The target was 5-formyltetrahydrofolate cyclo-ligase from Flavobacteriales, an enzyme of folate metabolism.

Target sequence: MKKNQARKKYKAFRNKLSDLKIKKLSNQIFQQSLKLKIWNKYTYMLYRPIKAKKEVDPSGFFEILNSDSKNILYPKINFKKNIINAFLFTNKTKFEINKFGIEEPCDNITFDPKMIEVVFVPLLSFDIEGNRVGYGAGFYDKFLKECDYNILKIGLSFFEPETRIEDTNASDIKLDYCITPQKVFSF

Starting sequence of the 90-residue minibinder: MVTAEDLIEKLRASGLVDDKVDRVFLEEVRKALEEHPDFSEQQLANFGARIFRGSRDFLKEKREKGIKPSEEELRKAFSKIVRKAVREVL

Computed backbone of the complex, before any changes:
Amino acid sequence: MKKNQARKKYKAFRNKLSDLKIKKLSNQIFQQSLKLKIWNKYTYMLYRPIKAKKEVDPSGFFEILNSDSKNILYPKINFKKNIINAFLFTNKTKFEINKFGIEEPCDNITFDPKMIEVVFVPLLSFDIEGNRVGYGAGFYDKFLKECDYNILKIGLSFFEPETRIEDTNASDIKLDYCITPQKVFSF
Amino acid sequence: MVTAEDLIEKLRASGLVDDKVDRVFLEEVRKALEEHPDFSEQQLANFGARIFRGSRDFLKEKREKGIKPSEEELRKAFSKIVRKAVREVL
Repeated sequence: MKKNQARKKYKAFRNKLSDLKIKKLSNQIFQQSLKLKIWNKYTYMLYRPIKAKKEVDPSGFFEILNSDSKNILYPKINFKKNIINAFLFTNKTKFEINKFGIEEPCDNITFDPKMIEVVFVPLLSFDIEGNRVGYGAGFYDKFLKECDYNILKIGLSFFEPETRIEDTNASDIKLDYCITPQKVFSF
Repeated sequence: MVTAEDLIEKLRASGLVDDKVDRVFLEEVRKALEEHPDFSEQQLANFGARIFRGSRDFLKEKREKGIKPSEEELRKAFSKIVRKAVREVL
């Protein structure tokens, strides 16, 4: 399956999900994540789910990380440079909605991406080899190149993997894990 | 606002290995934070990430070699890691 074909398919699948189903599936994804040995790190990057795009809601991940006093980071897109910067979350962090409907931190002081140990990557779909399909801008691929090469890259997906995404690039960065409501995939 | 005490609490909650190692680590961290009361919230977060990762890497290396560091060896290593992290966030 080609990336654009996967984008069309999984956008359609997401559009059928109710808010209640998203909440249920997102909680099941969080429960599956407890099988991974990832919770003993210090610095984690989450994302703010785009409600209009019916993304997996990582609130359960936030709750456990915040309860354990971990460094929690959120992305902010620099649209001029087409990059993601990471920003520390605190109890004083305020979010604003950008021109694409994404909640972003208001801060302008970035966190060093080399110090991030785990990143939760939003995606539309993935395959059995750990390739992922996003919205097409390549922000996370560019961001991950600035990270430490040992960073754990974890996808969250409502849906099962495709057998193969055919039009992958050598510069595309694969996931280490992807978590679905039914199981954890390891690559 | 993340303070020096908030950072100490975050590091204690995360832990490295055991109570003895964690106590020695936090003692060295506290000394450095007392010398740098003006660290910004961003400096504290970056400092914390650097010292935690550096100390876990050191302990992982010793564990893989079957070495159990003495308290003196721990203080020396953590002091070096902490001082390096201070320089890198200034």

The site consisted largely of loops. Target Y42, L88, I109, F111 and M115 offered nonpolar surface, accompanied by the acidic D112 and D148 and by backbone groups available for hydrogen bonding. The starting binder laid its third helix across this surface, while its first helix met target Y42 and S69. All structures and outcomes here were computed rather than measured, so experiments might disagree.

Binder L11->P was a probable improvement in predicted binding. The leucine, in the first helix, had rested against target Y42, whereas proline made no lasting contact, so the contacts did not explain the gain. This variant became the working design.

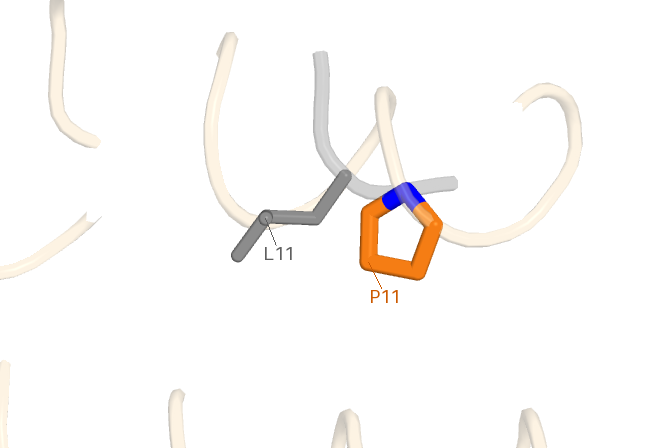
Binder L11->P, with the old side chain gray and the new one orange; target residues, blue in close-ups, are too distant to appear here. The close-ups each come from a single predicted structure, whose polar contacts are dashed; a bond that most other predictions lack is treated as absent in the text.

The K10->M + G48->N variant sharply reduced predicted binding relative to the working design. Binder K10 had only brushed target S69, and binder G48 target Y42, yet the variant could not be placed reliably. The two effects could not be separated.

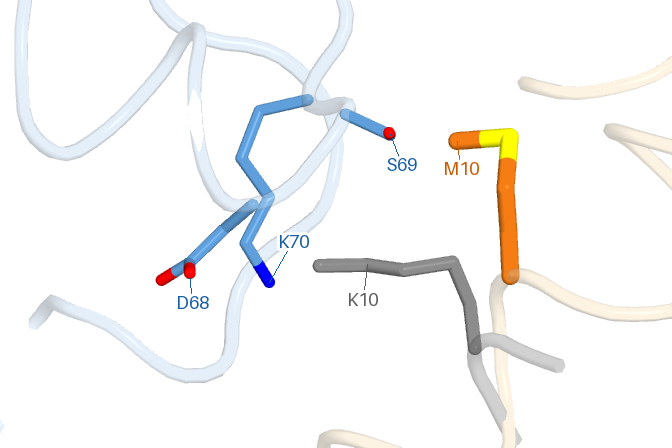
Binder K10->M beside target D68, S69 and K70.

The modelled grip of E41->G + A45->P + A49->G + R53->H was far looser than before. These third-helix positions had contacted target T90, N71 and L88, M115, and K114 and D148, respectively. No dependable complex emerged. Besides removing contact surface, a proline and two glycines may have destabilized the helix.

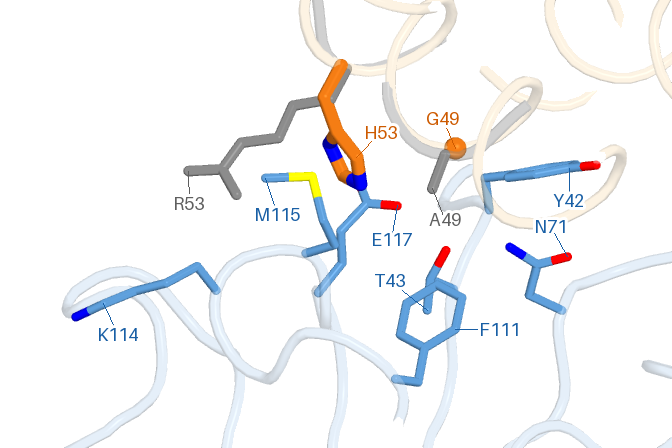
Binder R53->H and A49->G near target Y42, F111, K114 and M115.

With N46->D, the predicted complex seemed much more loosely bound. Binder N46, in the third helix, had lain against target F111, and the variant's placement was uncertain. Aspartate is nearly the same shape, so its negative charge near target D112, or its lack of a hydrogen-bond donor, was the likely problem.

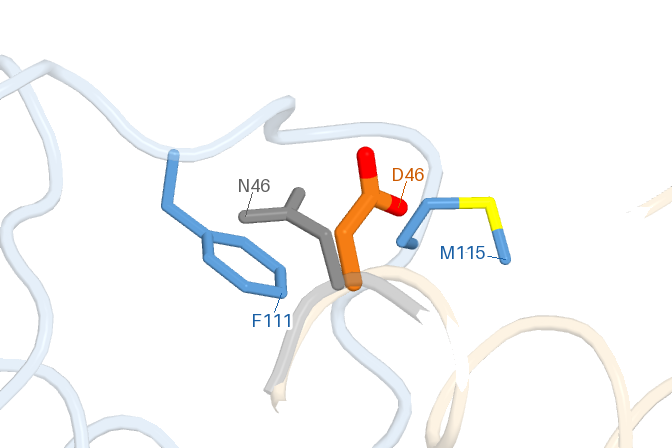
Binder N46->D with target F111 and M115.

M1->N + E41->S + N46->F + G48->S brought a large predicted impairment. The binder's terminal M1 had contacted target N66 and N91, while the other three positions met target T90, F111 and, faintly, Y42. Without a trustworthy structure, no single replacement could be blamed.

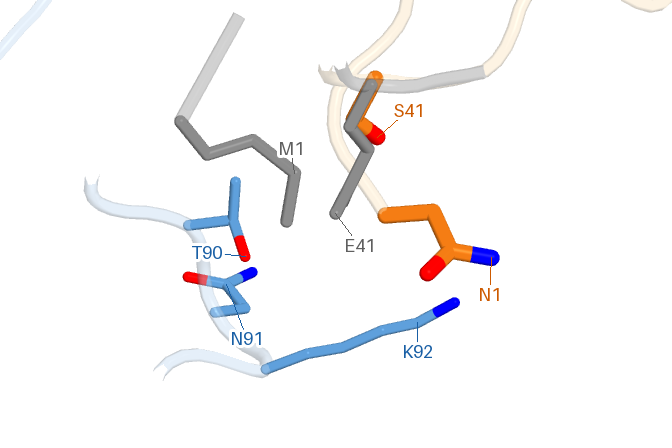
Binder M1->N and E41->S near target T90, N91 and K92.

The effect of R50->K + R56->Y was to cut computed binding severely. In the third helix, R50 had formed a salt bridge with target D112 and leaned on target M115. Binder R56 had paired with target E117 and hydrogen-bonded to the target's N40 backbone, though close to the like charge of its K41. The variant had no well-defined placement, perhaps because lysine reaches less far than arginine and tyrosine cannot supply a positive charge.

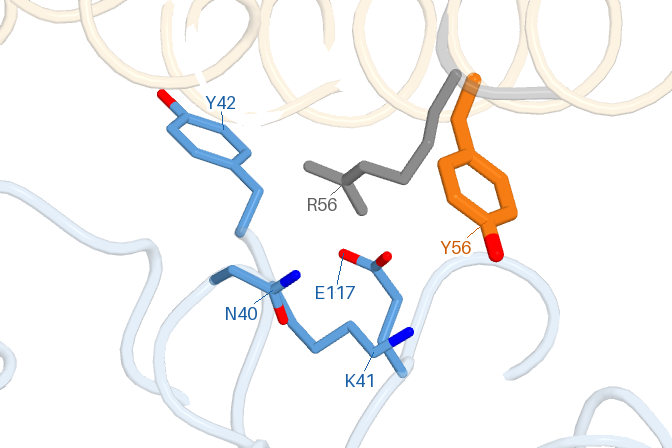
Binder R56->Y among target N40, K41, Y42 and E117.

The F52->M variant's predicted grip was looser than the working design's. Both side chains reached from the third helix to target Y42, but the flat ring may have fitted the tyrosine better in this arrangement. A new hydrogen bond from binder Q42 to the backbone of target T110 evidently did not compensate.

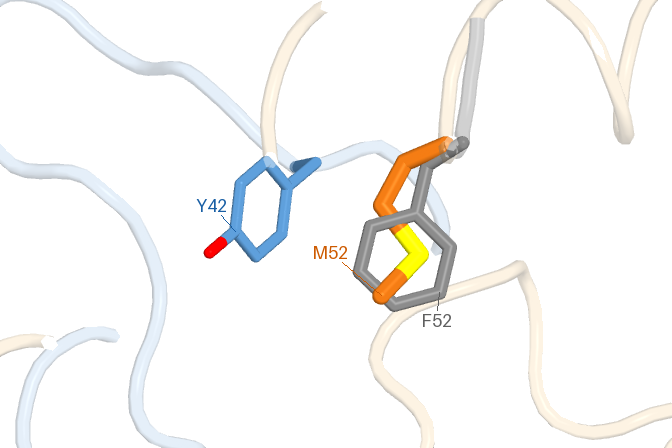
Binder F52->M beside target Y42.

With E41->K + A45->E + R50->L + R56->V, the modelled complex seemed far more weakly held. No reliable arrangement was found. The replacements removed the arginines that paired with target D112 and E117, reversed a charge beside target T90, and put a carboxylate where alanine had fitted against target L88. Any of these could have contributed.

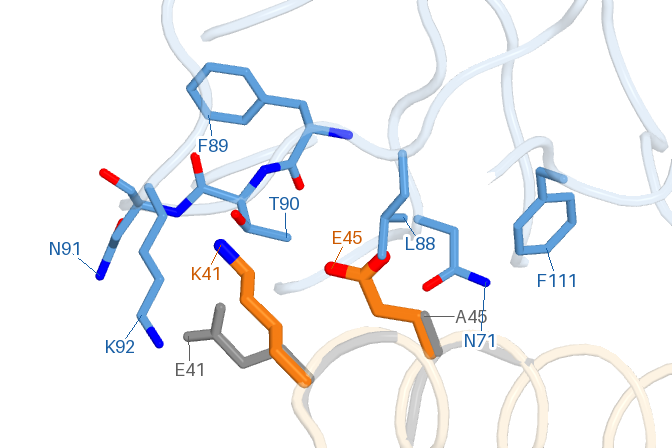
Binder A45->E and E41->K near target N71, L88, T90 and F111.

V2->L + N46->W was a probable impairment of modelled binding. Binder V2, in the terminal loop, had grazed the target, and leucine made no steady contact. The tryptophan hydrogen-bonded to target T110 and spread over F111, D112 and P113. The binder shifted, gaining first-helix contacts but losing those of its E41 and A45 with target T90, N71 and L88. Accommodating the large ring may have cost more than it returned.

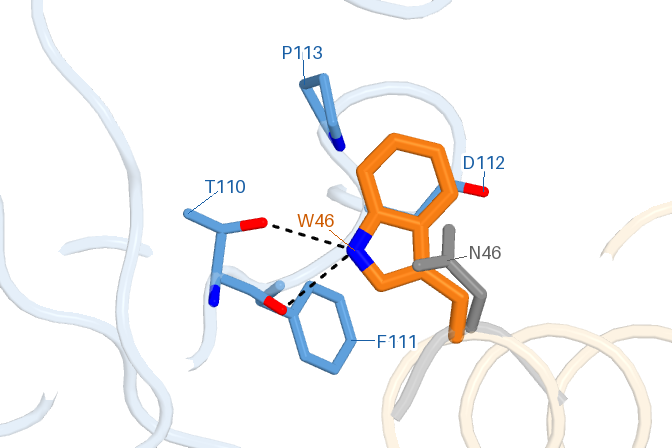
Binder N46->W with target T110, F111, D112 and P113.

The M1->S + K10->F + N46->F + R53->Q variant greatly reduced expected binding. Its position on the target was unresolved. Glutamine could not preserve the salt bridge from binder R53 to target D148, although the other replacements confounded that explanation.

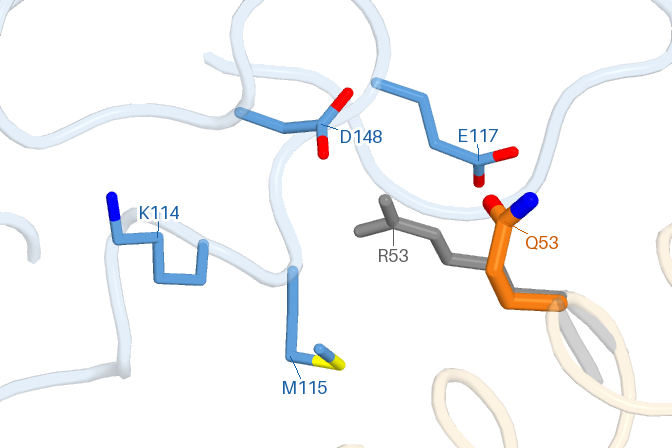
Binder R53->Q near target K114, M115, E117 and D148.

The S14->V variant's predicted grip was about as tight as before. This first-helix serine had just reached target N40, and valine found no consistent partner, so little seemed at stake. The working design still carried only L11->P.

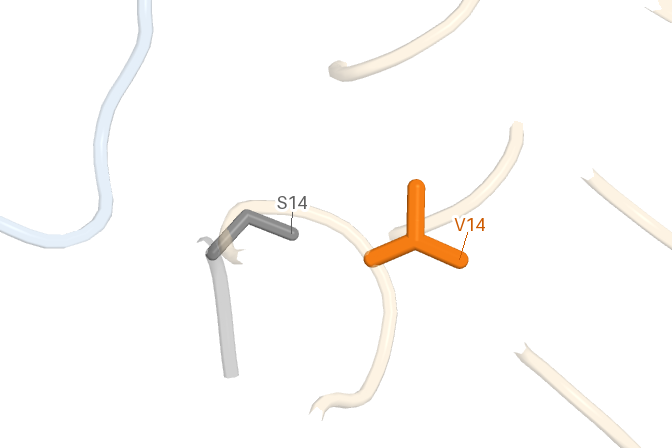
Binder S14->V, with no target residue near enough to draw.

With R53->V, the computed complex seemed much more loosely bound. The arginine had hydrogen-bonded to the backbone of target K114 and formed a salt bridge with target D148. The variant could not be positioned with confidence, plausibly because valine is short, uncharged and less comfortable in a helix.

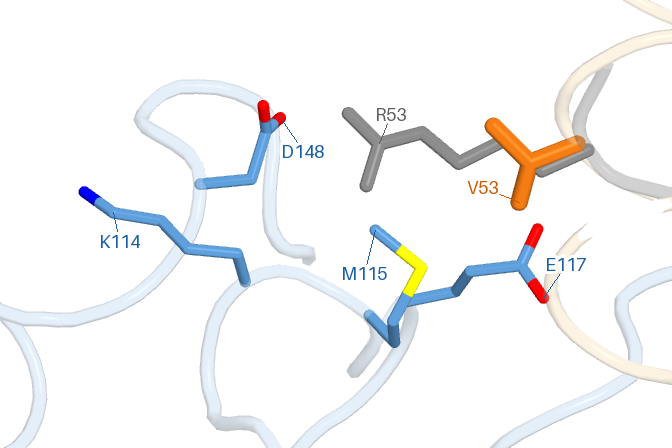
Binder R53->V with target K114, M115, E117 and D148.

K10->I was predicted to be a major impairment. No convincing complex formed, and the lysine's faint contact with target S69 hardly explained so large a loss. Its charge near target D68 might have mattered, which would also fit the variants carrying methionine or phenylalanine here.

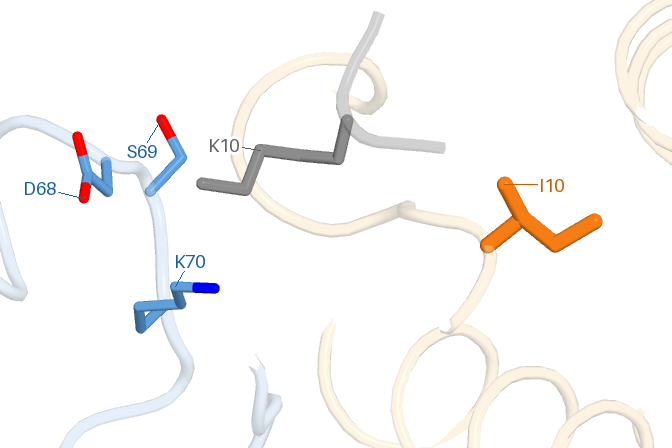
Binder K10->I beside target D68, S69 and K70.

The G48->M variant reduced predicted binding. Methionine extended from the third helix onto target Y42, which glycine had scarcely reached. The added contact brought no net benefit, suggesting that there was little room for a side chain here.

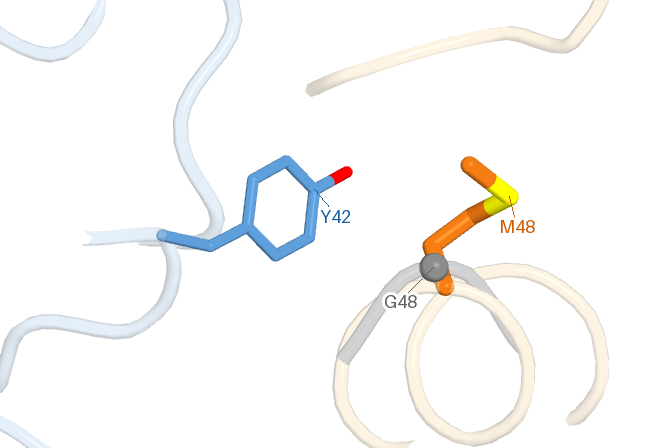
Binder G48->M beside target Y42.

The modelled grip of P11->L + Q42->S + F52->M + K60->E was tighter than before. The restored L11 again met target Y42, as did binder M52, while position 60 stayed out of contact. Binder Q42 had rested on target L88 and I109, whereas the shorter serine hydrogen-bonded to both the backbone and side chain of target T110.

The binder shifted: its K10 gained hydrogen bonds to target K70 and N71, its E41 moved from target T90 to I109, and its A45 left target N71 and L88. Serine's bonds were a plausible source of the gain, but no variant isolated them. Since single replacements had favored P11 and F52, context apparently mattered. All four replacements entered the working design.

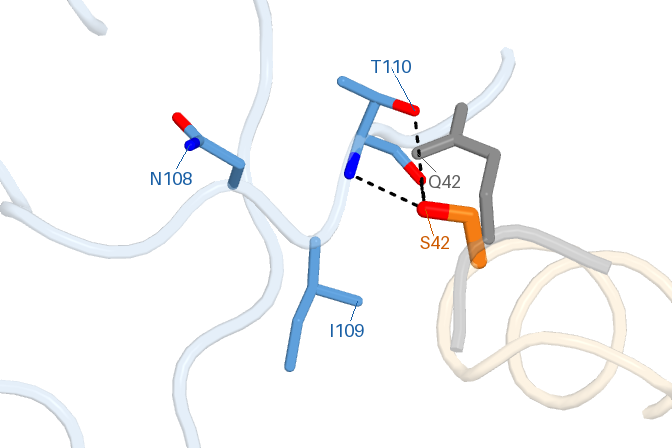
Binder Q42->S with target N108, I109 and T110.

With V2->F + S14->V, the predicted complex seemed more tightly bound. Both positions had made only glancing contacts. Now binder F2 lay against target L88 and T90, and binder V14 against target Y42 and S69, plausibly covering more nonpolar surface. Binder K10 traded its hydrogen bond to target N71 for one to the backbone of target S69. S14->V had been neutral before the binder shifted, so the gain could have come from either replacement or both. Both were kept.

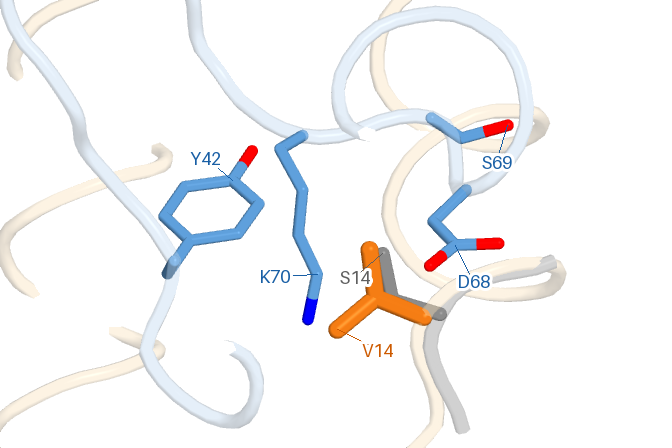
Binder S14->V near target Y42, D68, S69 and K70.

This last variant was the best overall, with a confidently modelled interface and far better predicted binding than the start, from which it differed by V2->F + S14->V + Q42->S + F52->M + K60->E.

Final sequence: MFTAEDLIEKLRAVGLVDDKVDRVFLEEVRKALEEHPDFSESQLANFGARIMRGSRDFLEEKREKGIKPSEEELRKAFSKIVRKAVREVL

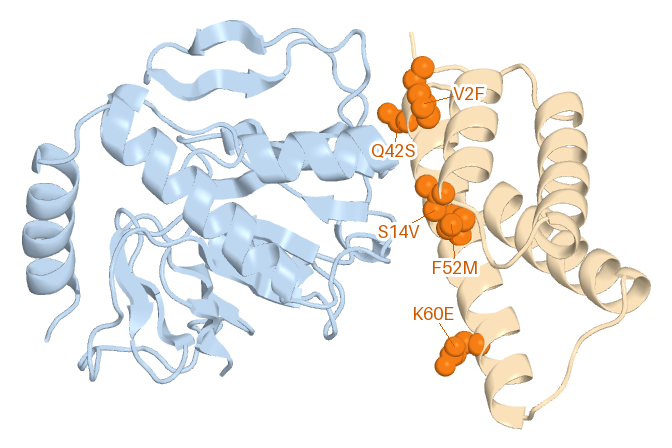
The whole final complex, with the target pale blue, the binder pale orange and side chains that differ from the start as orange spheres.

The predictions favored a binder whose third helix combined close packing with specific polar contacts. N46 lay on target F111 and bonded to the neighboring backbone, and R53 reached the backbone of target K114, although its salt bridge to target D148 was absent from the final complex. These two and the first helix's K10, which bonded to the backbone of target S69 and K70, had the strongest support from single replacements. Combined replacements supported, less directly, arginine at binder 50 opposite target D112, a short hydroxyl side chain at binder 42 opposite target T110, and alanines at binder 45 and 49 against target F111.

Around that core, the best predicted arrangement put the binder's nonpolar L11, V14 and M52 on target Y42, and its aromatic F2 on target L88 and T90. The predictions disfavored hydrophobic replacements for binder K10, an acid or large ring at 46, added bulk at 48, and loss of arginine at 53.